# Substitution by substitution: a nanobody against a RelE-domain protein

The target is a bacterial RelE-domain-containing protein: MTYKLVLSDEVRKQLKKMDKHVGLMLAKDMKKRLDGLTNPRQIGKALTGQFKGLWRYRVGSYRVICHIIDDELVVLALEVGHRKEIYK

The starting nanobody, numbered sequentially along its chain: QVQLVESGGGPVEAGGSLRLSCAASGRTSDIRLMAWFRQAPGKEREFLSVLYWDTGLTSIADSVKGRFTMSRDPAKITVYLQMNGLKPEDTAVYYCAAWPKSRGLFSDPGTGNLDWGQGTQVTVSS

The predicted pose of the binder on its target:
């Protein structure tokens, strides 16, 4: 009944491009906030639009776009962005 | 740009099955997500399923769960929609769509932010 956090290849690449300390802290914070959830929709914000299951989460100064996959009990992190820079 | 070509639609009797294909070409290394939608006459476009390209993980809309499944052939850069137990209410134009990595997800997905195919007609007779 708990969801597992899975990081996409794109998120792993984003983390590697960050300052080492920042990337490690963001990875730790994402795991703490998003891994093992019983109700991932309770703490996130659903995106409006065509793709059902896309949600946005706050992790410190970062935002994380995730795809909730109920059949697999997975929260798949697809993209991270700093809240001041997320219009790339 | 990614170009998308759907195929496999056509007439089918109620209870029957169809497999739709969507072949992608062009800047296919830029694909993040691929999805299936449908639009019945007089209705708004309905989301059916999505596949995240780098993991193959899929999500299916509740309205078709248990009857439709999505899959891919990464060698052909093609996704499939297997439709079983078809009903007259499944009659619609079925569209394939792709979300490229270059557009980012924080810009809120809208219809204009996707690459769309031209669609393939599915007609289910009772």
């Amino acid at each position: 009944m708990t969801y597992k956090l899975v990081l996409s290849d794109e998120v792993r690449k984003q983390l590697k491009k960050m300052d080492k300390h920042v990337g490690l802290m963001l990875a730790k914070d994402m795991k703490k906030r998003l891994d093992g959830l019983t109700n991932p929709r309770q703490i996130g914000k659903a995106l409006t639009g065509q793709f059902k299951g896309l949600w946005r989460y706050r992790v410190g100064s970062y935002r994380v776009i995730c795809h909730i996959i109920d059949d697999e009990l997975v929260v798949l992190a697809l993209e991270v962005g700093h809240r001041k820079e997320i219009y790339k | 740009q990614v170009q998308l070509v759907e195929s496999g639609g056509g007439p089918v009797e109620a209870g029957g099955s169809l497999r739709l294909s969507c072949a992608a070409s062009g800047r296919t290394s830029d694909i993040r997500l691929m999805a299936w939608f449908r639009q019945a006459p007089g209705k708004e476009r309905e989301f059916l399923s999505v596949l995240y390209w780098d993991t193959g993980l899929t999500s299916i809309a509740d309205s078709v769960k248990g009857r439709f499944t999505m899959s891919r052939d990464p060698a052909k850069i093609t996704v499939y929609l297997q439709m079983n137990g078809l009903k007259p209410e499944d009659t619609a134009v079925y569209y394939c769509a792709a979300w490229p990595k270059s557009r980012g997800l924080f810009s809120d997905p809208g219809t204009g932010n996707l690459d769309w195919g031209q669609g393939t007609q599915v007609t289910v007779s009772s």

Every structure and binding change here is a computed prediction, not an experimental observation.

## Round 1: D54Y+L57D+T111L

The binder's Asp54 hydrogen-bonds to the backbone of target Asp9, Leu57 rests on target Ile69 and Leu76, and Thr111 grazes target Gln50. Does D54Y+L57D+T111L undermine predicted binding?

Yes, severely, and no reliable pose emerges. Putting a charge against hydrophobic residues is one plausible cause.

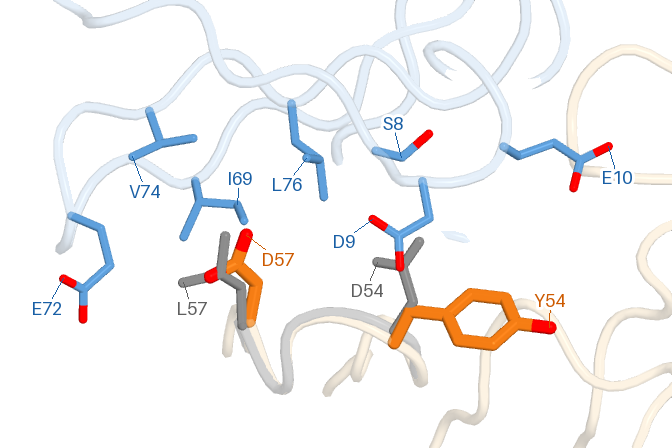
D54Y+L57D overlaid on the earlier pose near target Asp9, Ile69 and Leu76, with old side chains gray, new ones orange and target residues blue. Dashes in these pictures mark polar contacts in a single prediction; the text goes by what most predictions agree on, which may be fewer bonds.

## Round 2: F106L+G110L

The binder's Phe106 lies against target Arg63, Ile65, Glu79, Val80, Gly81 and Ile86, while Gly110's backbone hydrogen-bonds to target Gln50. Does F106L+G110L raise affinity, lower it or leave it alone?

It lowers predicted affinity, and the pose becomes uncertain. Leucine may cover that broad patch less well than an aromatic ring.

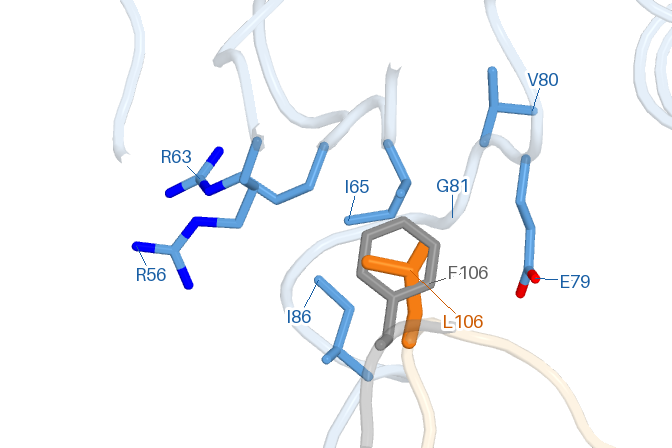
F106L beside target Arg63, Ile65 and Ile86.

## Round 3: R103Y

The binder's Arg103 has no lasting contact with the target. How does R103Y alter the interaction?

The modelled interaction weakens, with no dependable pose. The contacts do not explain why.

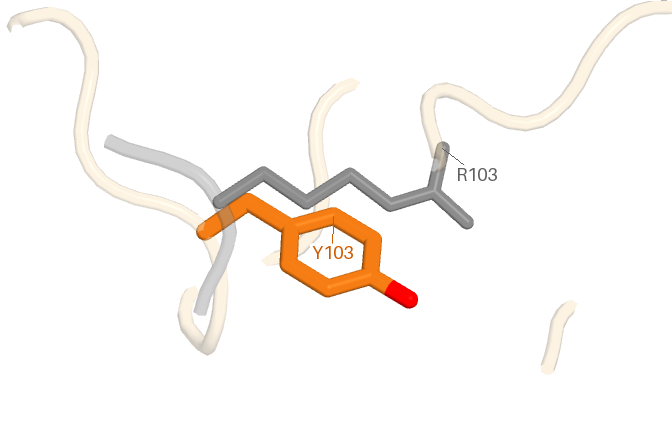
R103Y, with no target residue close enough to draw.

## Round 4: L33F+T111E

The binder's Leu33 touches target Phe51, and Thr111 brushes target Gln50. Does L33F+T111E undercut what the running best does well?

No, it improves predicted binding, and both substitutions carry forward. Phe33 still meets Phe51, while Glu111 has no steady partner. Binder Arg32 gains a hydrogen bond to target Leu78's backbone, and binder Tyr52 and Asp54 add packing, suggesting a snugger overall fit.

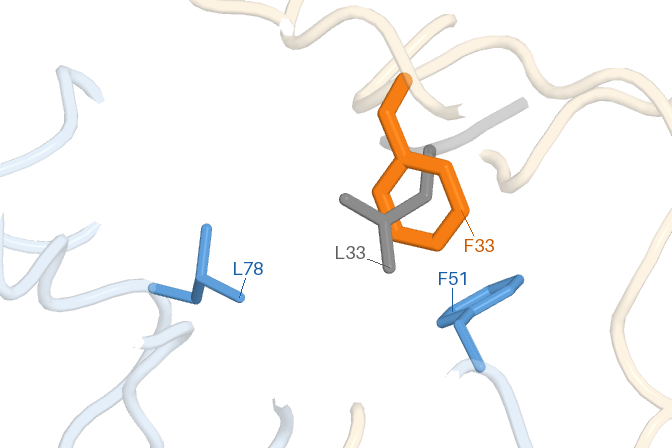
L33F beside target Phe51 and Leu78.

## Round 5: D54S+S59V

The binder's Asp54 contacts target Ser8 and Asp9, while Ser59 skims target His67 and Ile69. Is D54S+S59V affinity-enhancing, affinity-reducing or neutral?

It is predicted to be strongly affinity-reducing. Val59 presses on His67 and Ile69, but Ser54 loses the backbone hydrogen bond to Asp9. The binder shifts, and its Phe33 and Phe47 leave target Phe51. That bond may be worth more than relief from neighbouring negative charges.

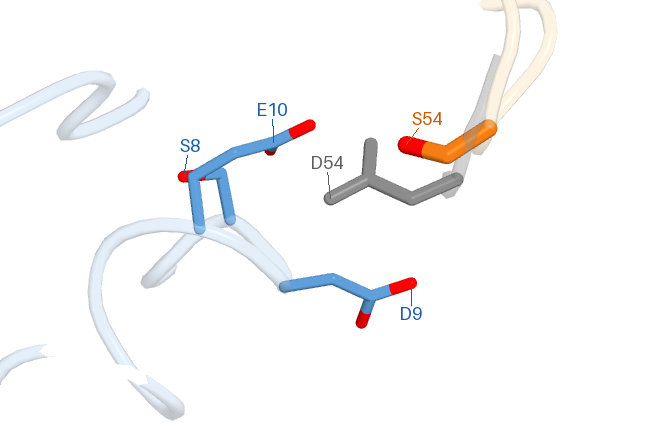
D54S near target Ser8, Asp9 and Glu10.

## Round 6: D54Q+F106I

The binder's Asp54 holds target Asp9's backbone, and Phe106 covers the patch around target Ile65 and Ile86. What does D54Q+F106I do to the interaction?

The predicted interaction is greatly diminished, with no trustworthy pose. Losing either the short hydrogen-bonding side chain or the flat ring could be responsible.

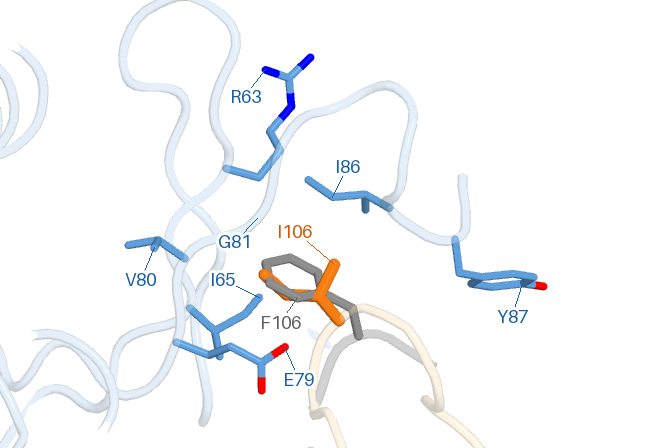
F106I among target Arg63, Ile65 and Ile86.

## Round 7: G104S

The binder's Gly104 only just reaches target Glu79. Does G104S undermine the running best?

No, it builds on it in the prediction and is kept. Ser104 hydrogen-bonds to Glu79, and binder Lys101 meets target Glu10. A small hydroxyl donor beside a carboxylate is the likely benefit.

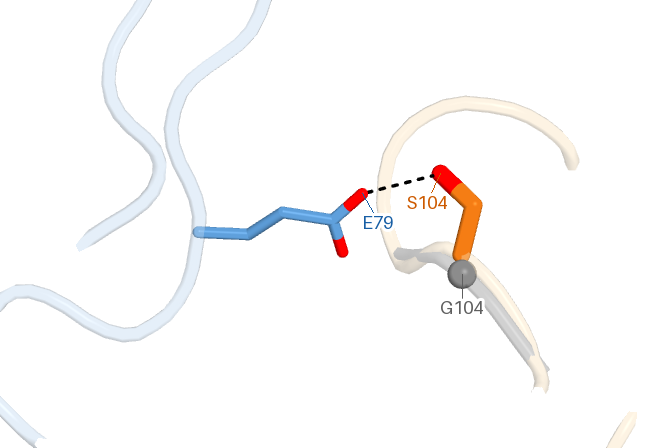
G104S next to target Glu79.

## Round 8: R32Y+Y52W

The binder's Arg32 forms a salt bridge with target Glu79 and bonds to target Leu78's backbone. Binder Tyr52 hydrogen-bonds to target His67 and lies against Ile69, Leu76 and Leu78. Which way, if any, does R32Y+Y52W move affinity?

Predicted affinity falls. Both hydrogen bonds survive, Tyr32 reaches target Ser8 and Glu10, and Trp52 adds target Phe51 and Leu54. The salt bridge and position 52's Ile69 contact disappear, but later rounds tolerate losing that bridge, so the extra bulk may simply fit poorly.

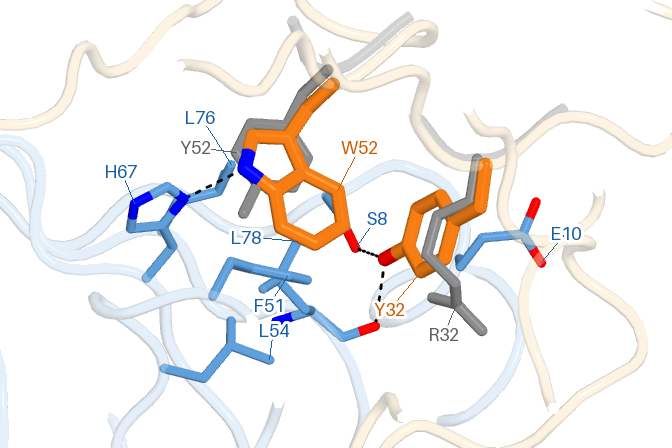
R32Y+Y52W around target Ser8, Glu10, His67 and Leu78.

## Round 9: R32H+G110N

The binder's Arg32 engages target Leu78 and Glu79, while Gly110 now has no stable contact. How does R32H+G110N change the interaction?

The modelled interaction is about the same, and the running best stays. His32 trades arginine's bonds for contact with target Glu10, and Asn110 finds no partner. Binder Pro109 and Leu114 settle against target Phe51, perhaps compensating.

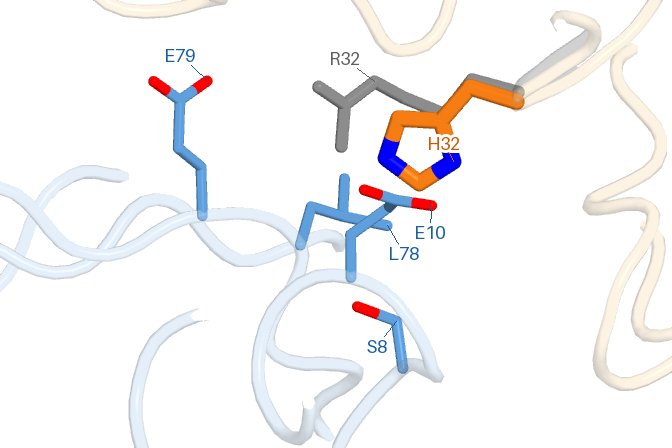
R32H near target Glu10, Leu78 and Glu79.

## Round 10: S59R

The binder's Ser59 lightly touches target His67 and Ile69. Does S59R erode binding?

Yes, predicted binding drops sharply, even though Arg59 leans on His67 and hydrogen-bonds to target Lys52's backbone. A long, positive side chain may be awkward in this space beside a lysine.

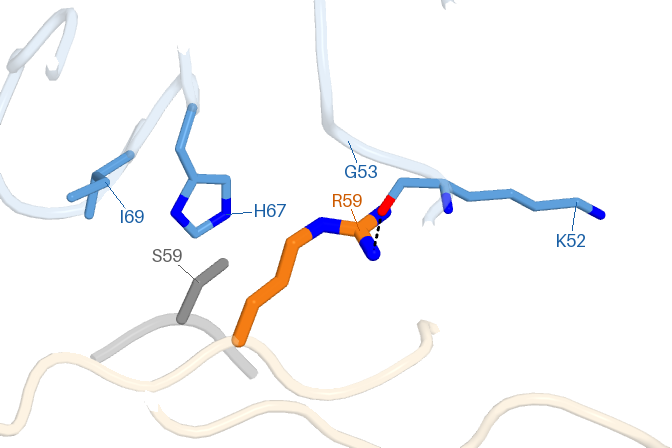
S59R near target Lys52, His67 and Ile69.

## Round 11: Y52D+L57I

The binder's Tyr52 and Leu57 together cover target His67, Ile69, Glu72, Leu76 and Leu78. Does Y52D+L57I enhance affinity, reduce it or neither?

Predicted affinity is greatly reduced, and the binder cannot be placed reliably. Aspartate seems ill-suited to this largely hydrophobic strand surface, though isoleucine's different branching may contribute.

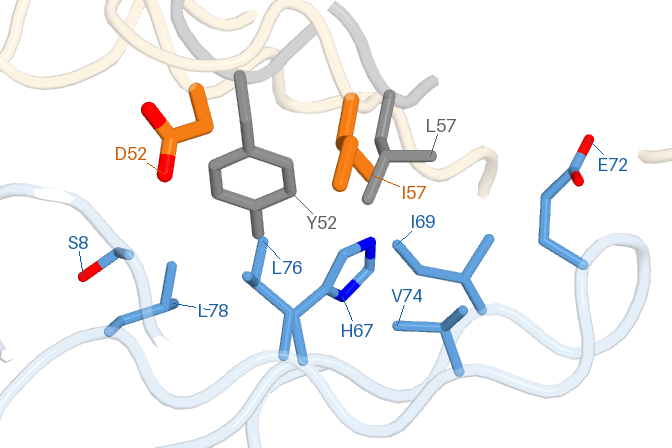
Y52D+L57I facing target His67, Ile69, Leu76 and Leu78.

## Round 12: L105F

The binder's Leu105 nestles against target Ile65 and Leu78, and its backbone hydrogen-bonds to target Glu79. How does L105F affect the interaction?

The computed interaction is essentially unaltered, so the running best stands. Phe105 keeps those contacts and reaches target Leu54. Binder Arg32 loses its salt bridge and replaces binder Lys101 against target Glu10, possibly offsetting the added packing.

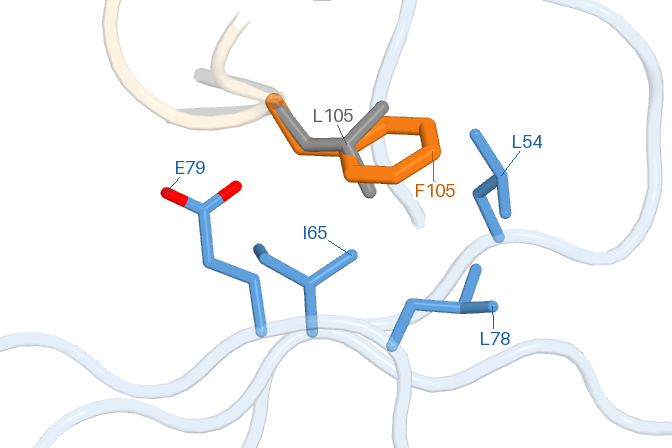
L105F among target Leu54, Ile65, Leu78 and Glu79.

## Round 13: F33I+L57A

The binder's Phe33 meets target Phe51, and Leu57 spans target Ile69, Glu72 and Leu76. Does F33I+L57A undermine the running best?

Yes, by a wide margin in the prediction. Ile33 leaves Phe51, and Ala57 retains only Ile69. The pose shifts, breaking the hydrogen bonds from binder Arg32 and Tyr52. Alanine is probably too short to brace this edge.

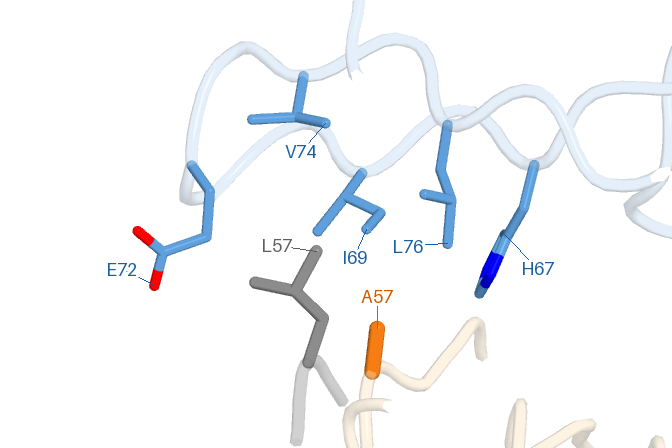
L57A near target Ile69, Glu72 and Leu76.

## Round 14: W99R+L114Y

The binder's Trp99 rests on target Phe51, which binder Leu114 just grazes. Is W99R+L114Y affinity-enhancing, affinity-reducing or neutral?

It is affinity-enhancing in the model, and both substitutions carry forward. Arg99 merely brushes target Gln50, Tyr114 skims Gln50 and Phe51, and binder Lys101 leaves target Glu10. These contacts do not account for the gain.

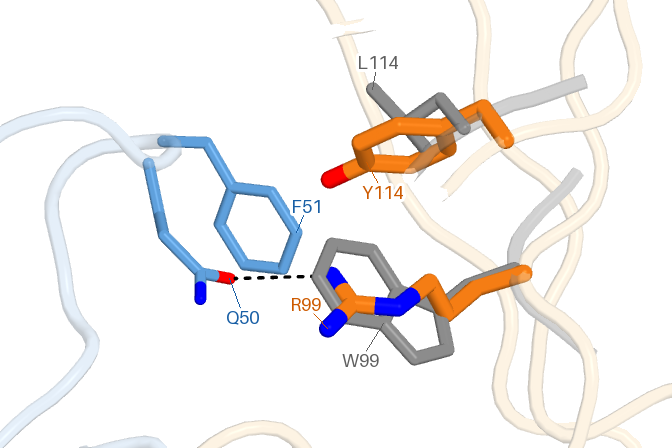
W99R+L114Y beside target Gln50 and Phe51.

## Round 15: L57E+L105A

The binder's Leu57 sits on target Ile69, Glu72 and Leu76, and Leu105 on target Ile65, Leu78 and Glu79. What becomes of the interaction with L57E+L105A?

It is predicted to weaken drastically, with no convincing pose. Glutamate may be repelled by Glu72, while alanine would leave hydrophobic surface uncovered.

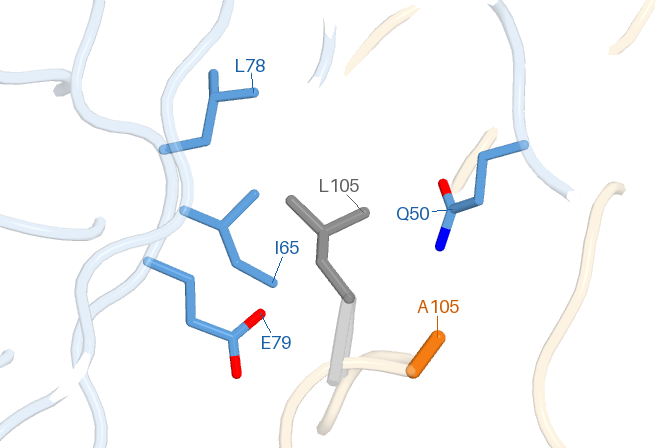
L105A overlaid on the earlier pose near target Ile65, Leu78 and Glu79.

## Round 16: F33L+T58S+L105F

The binder's Phe33 contacts target Phe51, Thr58 grazes target Ile69, and Leu105 lies on target Ile65, Leu78 and Glu79. Does F33L+T58S+L105F set the running best back?

No, predicted binding improves, and all three are kept. Leu33 eases off Phe51, Ser58 brushes Ile69 and target Glu72, and Phe105 reaches target Leu54. Binder Arg32 swaps its salt bridge for contacts with target Ser8, Glu10 and Leu78. L105F alone was neutral earlier, so the gain probably depends on its surroundings.

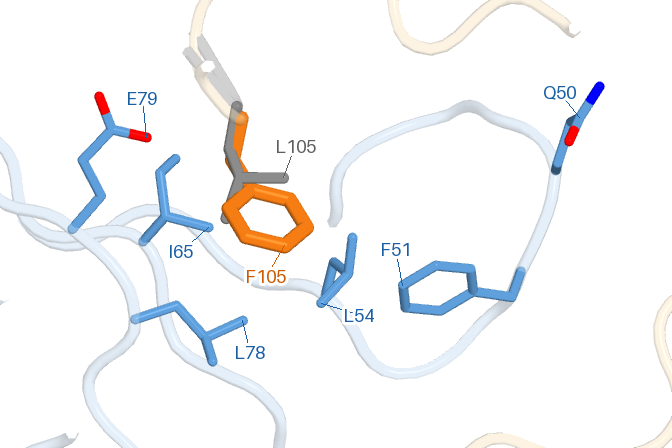
L105F near target Phe51, Leu54, Ile65 and Leu78.

## What this target wants

The best design overall carries T58S+W99R+G104S+L105F+T111E+L114Y. Its modelled interface is confident, and it is predicted to bind far better than the start: QVQLVESGGGPVEAGGSLRLSCAASGRTSDIRLMAWFRQAPGKEREFLSVLYWDTGLSSIADSVKGRFTMSRDPAKITVYLQMNGLKPEDTAVYYCAARPKSRSFFSDPGEGNYDWGQGTQVTVSS

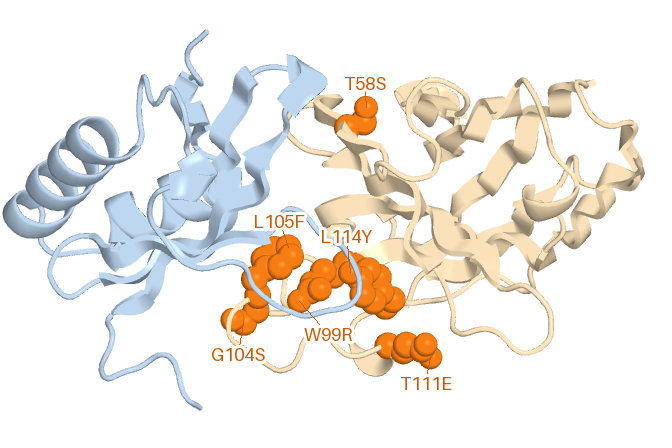
The final complex, with the target pale blue, the binder pale orange and side chains differing from the start as orange spheres.

The predictions favor hydrophobic coverage of the target's strands. On the binder, that means Tyr52 and Leu57 over target His67, Ile69 and Leu76, leucine or phenylalanine at 105 against target Ile65 and Leu78, and Phe106 on the patch extending to target Ile86. Binder framework residues Phe37 and Phe47 meet target Gln50 and Phe51.

Around this core, they favor well-placed polar groups: binder Ser104 at target Glu79, Asp54 at target Asp9's backbone, and Arg32 at target Leu78's backbone, although Arg32's salt bridge appears dispensable. The untested binder Lys65 pairs with target Asp71.

They disfavor arginine at binder position 59 and tyrosine at 103. With less certainty, since these substitutions came in combinations, they also disfavor acids at 52 or 57, alanine at 57 or 105, and replacing Asp54 or Phe106. Extra contacts alone do not guarantee better predicted binding.